Q: A phenylalanine lies amid the site on our target, holo-[acyl-carrier-protein] synthase from Leptospira, with glutamates nearby. The binder is a helical miniprotein.

Target: MTSELDREISEVCQPVFPGISVGVDLVFIPEFKDALAEPGTVFFKETFTDWERAKADTKPVLQRATYYAGRYAAKEALIKALDGPRLHLDAVFQPNYIEIEVRNDNYGRPYFRFYGTLSDYMEKVKSSCIRISITHAGDYAFSEVLLAL

Starting binder: GESLRERLAKMSEEELFEYLKRGAEEAKDMSDYFRFVIAAARLLGVSAPLIYLKYNRALARGEITMEEFIRNLARAIYEASQ

Predicted structure:
């Protein structure tokens, strides 16, 4: 009984080492704090999904800048990780930031949802695994993304 | 022919300013211009959303003109690309 399930799990999880790509990004949190106090730019609308911005609105005001900075760092880290396979190629990838959405599972672990053209692109990448970690200390938020190809 | 990335990579700061100014003349709205600037900067290996934000805030506060906004974007993107 369990051997067939174990074999199925093993086949799904077996690494074929096509490669690992990594992206990181470090973000200065006070820049987001200042920008949140000042309407009149398109940055938040163009960089964060409606869901992410609505979620931010449920947080204490003093926590919003850190929330946004961490998500921005995660999106930049993802773009860098996706660009890794293009090493030495004359090709550049720039997704629309609102096609990237950072969510948390029931235990607070961050993960990505993809929308629109980026969703179609990610299906073509055939990544077996995308992992993200977000942290902050002092005035900085830091994110790391690992992409298994 | 020469790719857009190759053309951008050969530009002086002043040529980049004229390119970004042309984009502003052709943009449908500020969201369209934001995406244009971000894409152009990425071709130069530069992440520009925070550069854009910094100077857009100065523009919104009346501290700089639209032409100064575009020139600051070009300068910051050019310097970061070097």
């Amino acid at each position: 009984m369990t051997s067939e399930l174990d074999r199925e799990i093993s086949e799904v999880c077996q690494p074929v080492f096509p490669g690992i790509s990594v992206g990181v990004d470090l973000v200065f949190i006070p820049e987001f704090k200042d920008a949140l106090a000042e309407p009149g730019t398109v940055f938040f609308k163009e960089t964060f999904t409606d869901w992410e911005r609505a979620k931010a609105d449920t947080k204490p005001v003093l926590q919003r800048a850190t929330y946004y900075a961490g998500r921005y760092a995660a999106k930049e880290a993802l773009i860098k990780a996706l660009d890794g396979p293009r090493l030495h190629l004359d090709a550049v990838f720039q997704p629309n930031y609102i096609e990237i959405e950072v969510r948390n599972d029931n235990y607070g672990r961050p993960y990505f949802r993809f929308y629109g053209t980026l969703s179609d692109y990610m299906e073509k990448v055939k990544s077996s695994c995308i992992r993200i970690s977000i942290t902050h200390a002092g005035d900085y938020a830091f994110s790391e993304v690992l992409l298994a190809l | 022919g020469e790719s857009l990335r190759e053309r951008l990579a050969k530009m002086s700061e002043e040529e980049l300013f004229e390119y970004l100014k042309r984009g502003a003349e052709e943009a449908k709205d500020m969201s369209d211009y934001f995406r244009f600037v971000i894409a152009a900067a990425r071709l130069l290996g530069v992440s520009a959303p925070l550069i854009y934000l910094k100077y857009n805030r100065a523009l919104a506060r009346g501290e700089i003109t639209m032409e100064e906004f575009i020139r600051n974007l070009a300068r910051a993107i050019y310097e970061a690309s070097q």

How do they meet?

A: Binder helices 3 and 4 both reach that phenylalanine, the target's F43. All structures and effects here come from computation, not experiment. Each mutant carries replacements in the binder and is compared with the parent, the best design so far.

Q: What does M30G+F34I do? M30 grazes target V42, while F34 packs against target V42, F43 and E46.

A: It is predicted to bind more weakly. G30 still grazes V42, but I34 misses F43, suggesting that the ring's reach matters.

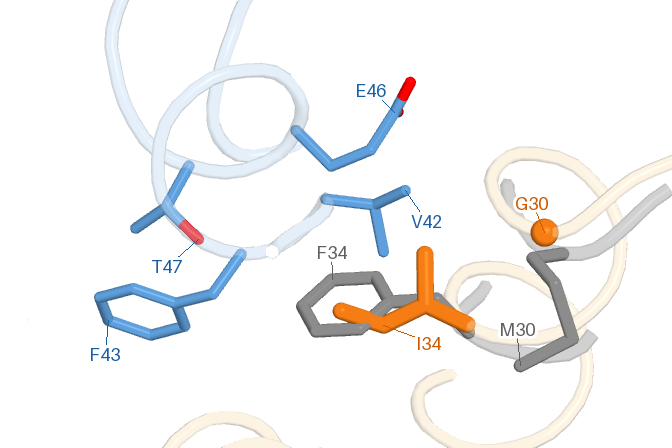
F34I and M30G near target V42, F43 and E46, with old side chains gray, new ones orange and target residues blue. These views use one predicted model apiece and draw its polar contacts as dashes; the discussion ignores those that don't recur across predictions.

Q: And R42G+P49L? R42 forms a salt bridge with target E76 and hydrogen-bonds to target Q94 and Y97. P49 sits against target F43, Y72 and Y97.

A: Predicted affinity falls sharply. No reliable pose emerges, so the cause stays open.

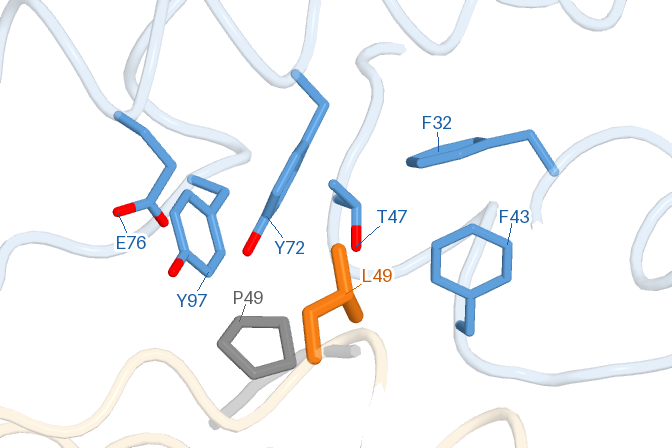
P49L beside target F43, Y72 and Y97.

Q: How about R5Q+R57N? R5, in helix 1, pairs with target D90. R57 pairs with target E38 and lies along target D34 and A35.

A: Predicted binding is reduced. Q5 hardly reaches D90, and N57 touches A35 and E38 without a charge. Losing either salt bridge could explain it.

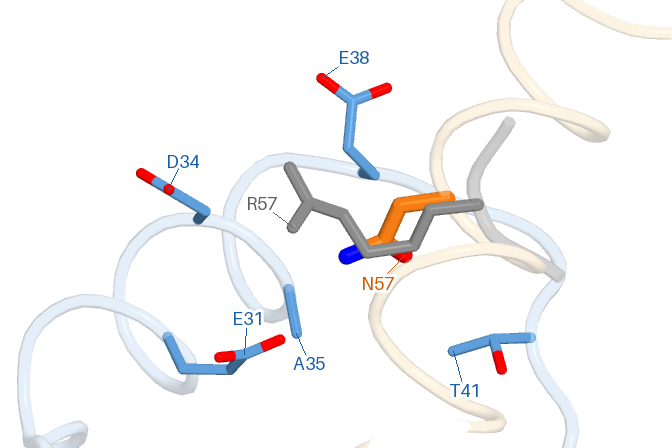
R57N beside target D34, A35 and E38.

Q: In I38N+S47Y, I38 starts against target Q94, and S47, in the loop between helices 3 and 4, hydrogen-bonds to target Y72 and E76. What happens?

A: It scores far below the parent. N38 finds no stable contact, Y47 packs against target E76 and I79, and binder R42 loses its bonds to E76 and Q94. The bulky tyrosine may crowd this polar network.

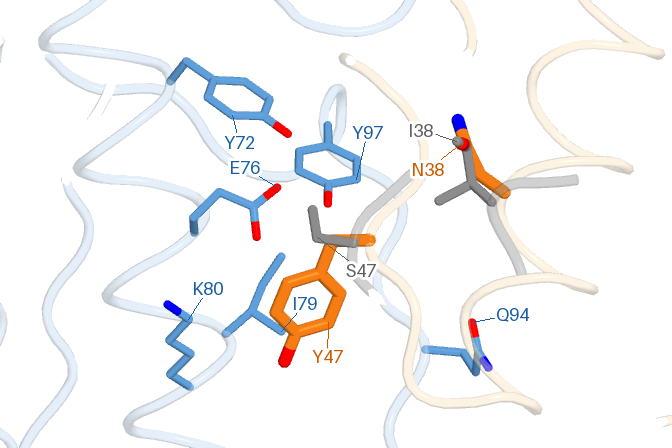
S47Y and I38N among target Y72, E76, I79 and Q94.

Q: What about N56L+R57F? N56 rests on target T41, and R57 has its salt bridge to target E38.

A: This mutant is predicted to bind much worse. Its placement is too uncertain to read contacts, though hydrophobic side chains plausibly suit this polar stretch poorly.

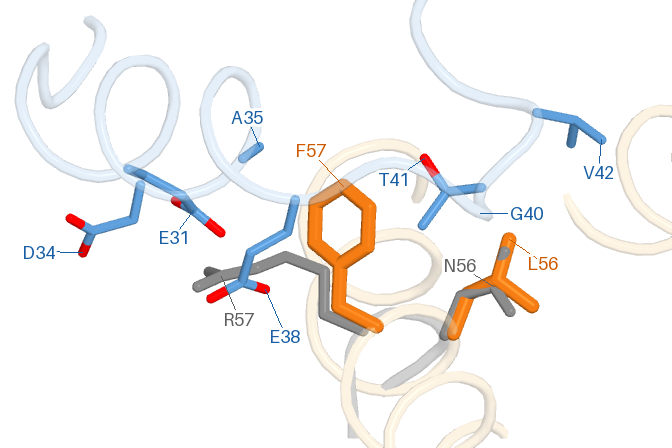
R57F and N56L, laid onto the parent's pose, near target E38 and T41.

Q: Suppose K54R+N56L, where K54 only brushes target E31 and N56 rests on target T41?

A: Predicted affinity drops steeply. R54 gains a salt bridge with E31, while L56 only skims target T41 and V42. Leucine, shared with the previous mutant, is the suspect, but is never tested alone.

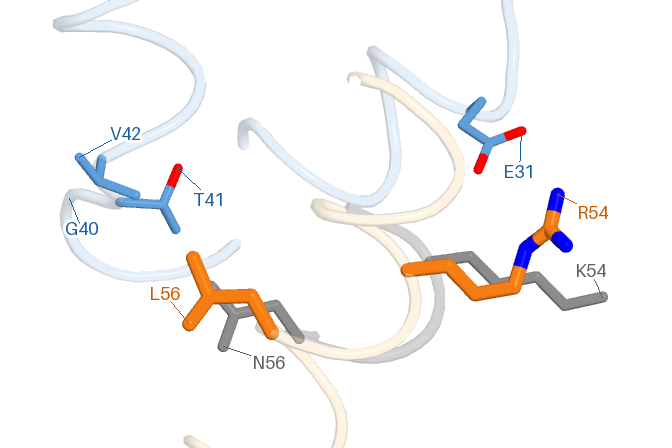
N56L and K54R near target E31, T41 and V42.

Q: What comes of F34Q+R42Q? F34 covers target V42, F43 and E46, and R42 bonds to target E76, Q94 and Y97.

A: Predicted binding is greatly reduced. Q34 misses F43. Q42 hydrogen-bonds to the backbone of target F93 and still touches Q94, but gives up E76 and Y97. Glutamine may be too small for either role.

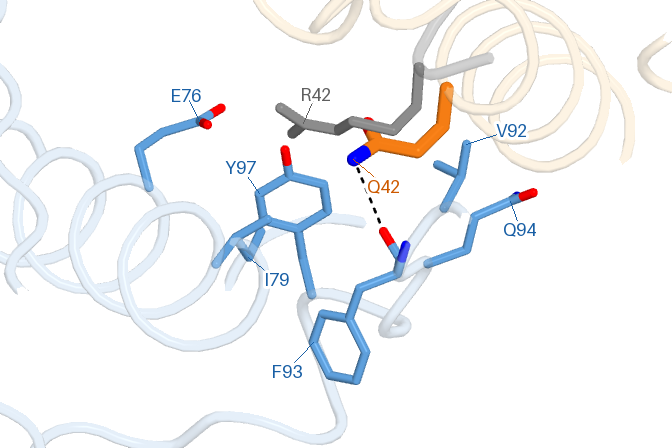
R42Q among target E76, F93, Q94 and Y97.

Q: And S47D+N56E, replacing the serine bonded to target Y72 and E76 and the asparagine on target T41?

A: Predicted binding is essentially unchanged. D47 sits near the like charges of target D25 and E76, while the longer E56 keeps T41 and hydrogen-bonds to the backbone of target V42. A cost and a gain may cancel.

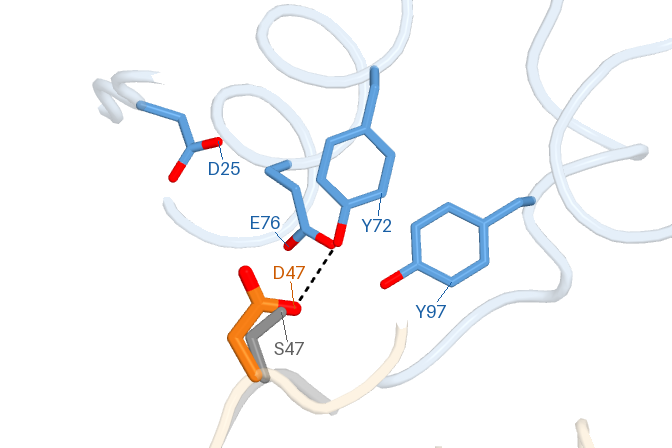
S47D near target D25, Y72 and E76, with the old binder laid onto the new pose.

Q: How does I38Q+P49N fare? I38 leans on target Q94, and P49 on target F43, Y72 and Y97.

A: It is predicted to bind far more weakly. Q38 barely reaches Q94 and Y97, N49 loses F43, and binder S47 lets go of Y72. A polar amide probably fits the aromatic cluster poorly.

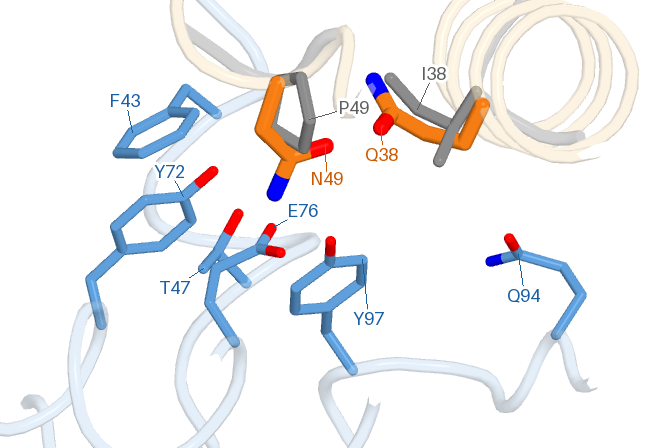
P49N and I38Q among target F43, Y72, Q94 and Y97.

Q: Consider L50I+L53I. L50 packs against target F32, F43 and Y72, and L53 against target A35, T41 and F43. What results?

A: The mutant scores well below the parent. I50 trades Y72 for target E31, while I53 and binder N56 both lose T41. Isoleucine branches nearer the backbone than leucine, so shape seems to matter beyond hydrophobicity.

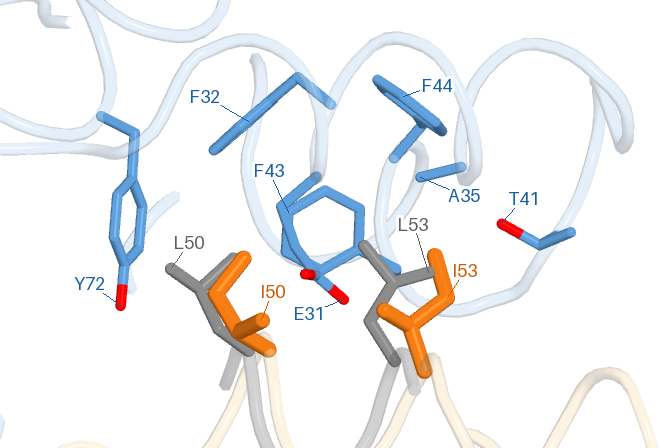
L50I and L53I near target F32, T41, F43 and Y72.

Q: What of N56Q+A60R? N56 rests on target T41, and A60 scarcely meets target G40.

A: It is predicted to bind more tightly and becomes the parent. Q56 keeps T41 and hydrogen-bonds to the backbone of target V42. R60 lies over G40 and T41, bonding to the G40 backbone. Longer polar side chains apparently reach the target's main chain here, though the credit cannot be divided. Binder I38 and R42 meanwhile loosen their hold on target Q94.

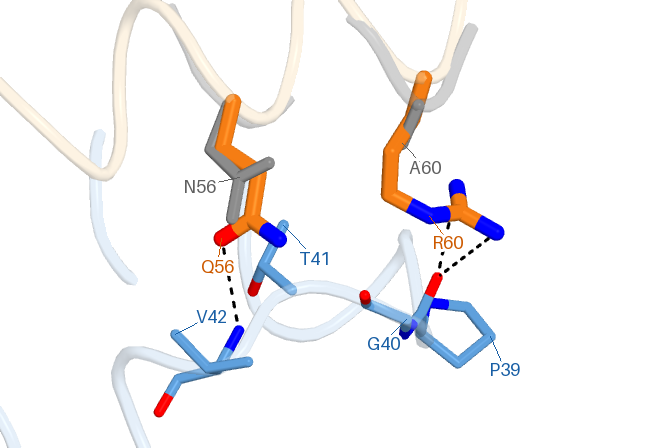
N56Q and A60R along target G40, T41 and V42.

Q: From that parent, what does L43R+P49M do? Binder L43 grazes target Q94, and P49 sits against target F43, Y72 and Y97.

A: Predicted affinity falls a long way. R43 packs against target V92, and M49 keeps proline's partners and adds target T47. But binder L50 loses F43 and Y72, and L53 loses target T41, as if methionine displaces helix 4.

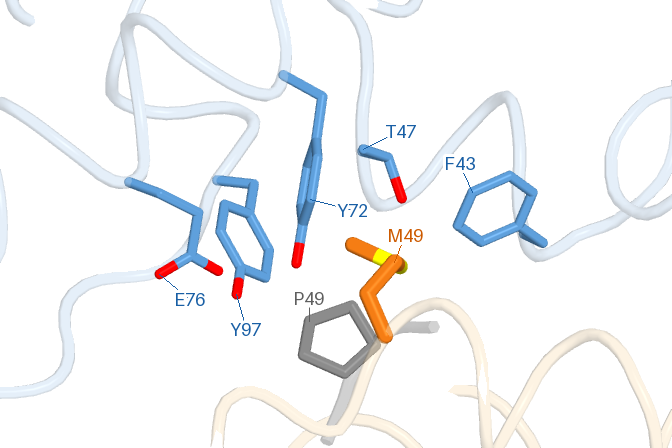
P49M among target F43, T47, Y72 and Y97.

Q: And S31T+P49L? S31 hydrogen-bonds to target E46, and P49 occupies the target's aromatic cluster.

A: It is predicted to bind far worse. No dependable pose is found. Every mutant replacing P49 has dropped sharply, which points to the compact, rigid proline, although each carries another replacement too.

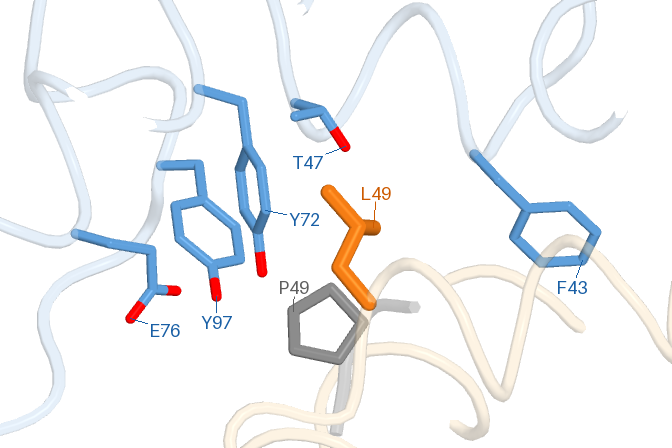
P49L near target F43, Y72 and Y97.

Q: What about I38V+Y52F? I38 now just brushes target Y97, and Y52 just brushes target V42.

A: Predicted binding is improved, making this the parent. V38 and F52 touch as lightly as before, so their contacts do not explain the gain. Elsewhere, binder M30 settles against V42, and R60 loses its hydrogen bond to target G40.

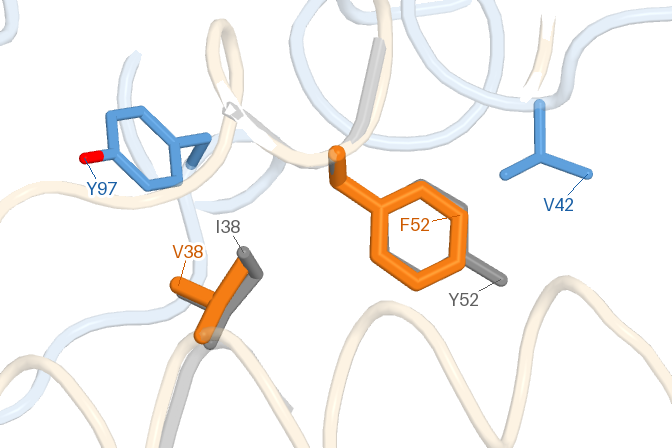
I38V and Y52F beside target Y97 and V42.

Q: How about F34N+S47D? F34 now covers target V42, F43, E46 and T47, and S47 bonds to target Y72 and E76.

A: It scores far below the parent. N34 loses F43 and T47, and D47 presses against the like-charged E76. Since D47 was tolerated alongside E56, the missing ring is the likelier cause, though repulsion may contribute.

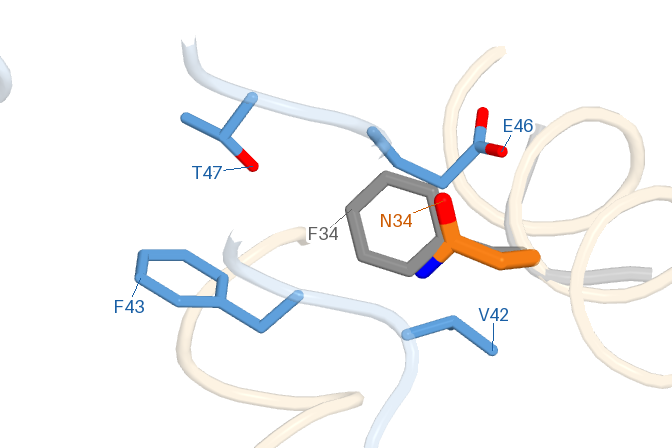
F34N near target V42, F43, E46 and T47.

Q: And R35K+R42Y? R35 forms a salt bridge with target E46. R42 pairs with target E76, bonds to target Y97 and lies against target I79 and Q94.

A: Predicted affinity stays about level, and the parent is kept. K35 preserves the salt bridge. Y42 loses E76 but packs against target I79, F93 and P95 and hydrogen-bonds to target D83, which may compensate.

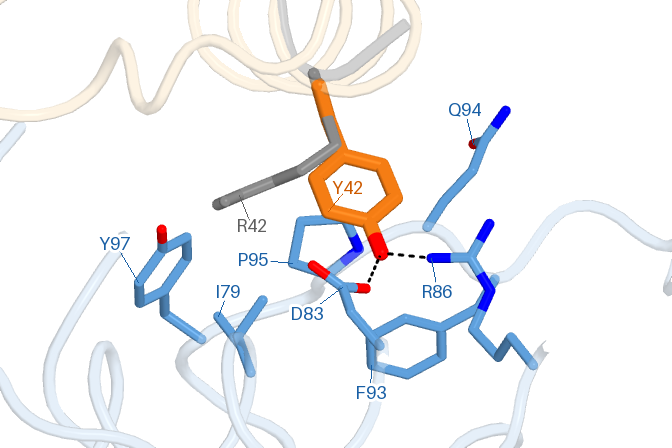
R42Y among target I79, D83, F93 and P95.

Q: Which design comes out best overall?

A: The one carrying N56Q+A60R and I38V+Y52F, which is predicted to bind much more tightly than the start, with a confidently modelled interface.

Final binder: GESLRERLAKMSEEELFEYLKRGAEEAKDMSDYFRFVVAAARLLGVSAPLIFLKYQRALRRGEITMEEFIRNLARAIYEASQ

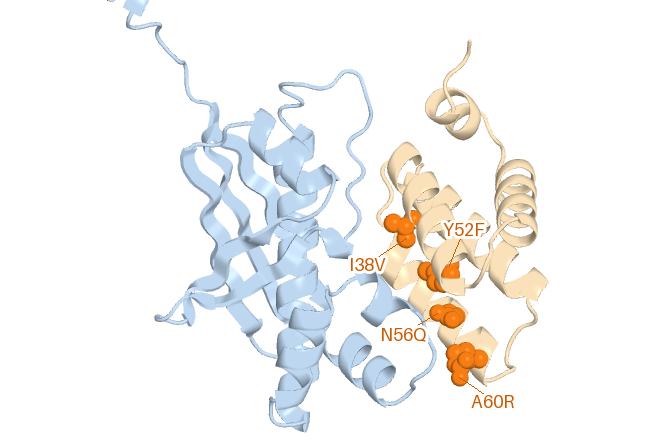
The final complex, with the target pale blue, the binder pale orange and side chains that differ from the start as orange spheres.

Q: What does this target want from a binder?

A: With replacements always paired, single positions are inferences. The predictions favor a close-fitting core around target F43: an aromatic ring at binder position 34, proline at 49 and leucines at 50 and 53. Around it, they favor positive charges at 35 and 57 for target E46 and E38, small polar serines at 31 and 47, and a large side chain at 42, either arginine or tyrosine. Long polar residues at 56 and 60 suit the target's backbone from P39 to V42, and the best design has valine at 38 and phenylalanine at 52. They disfavor smaller side chains at 34 or 42, amides at 38, bulk at 47, leucine at 56, isoleucines at 50 and 53 together, and every substitute tried for P49.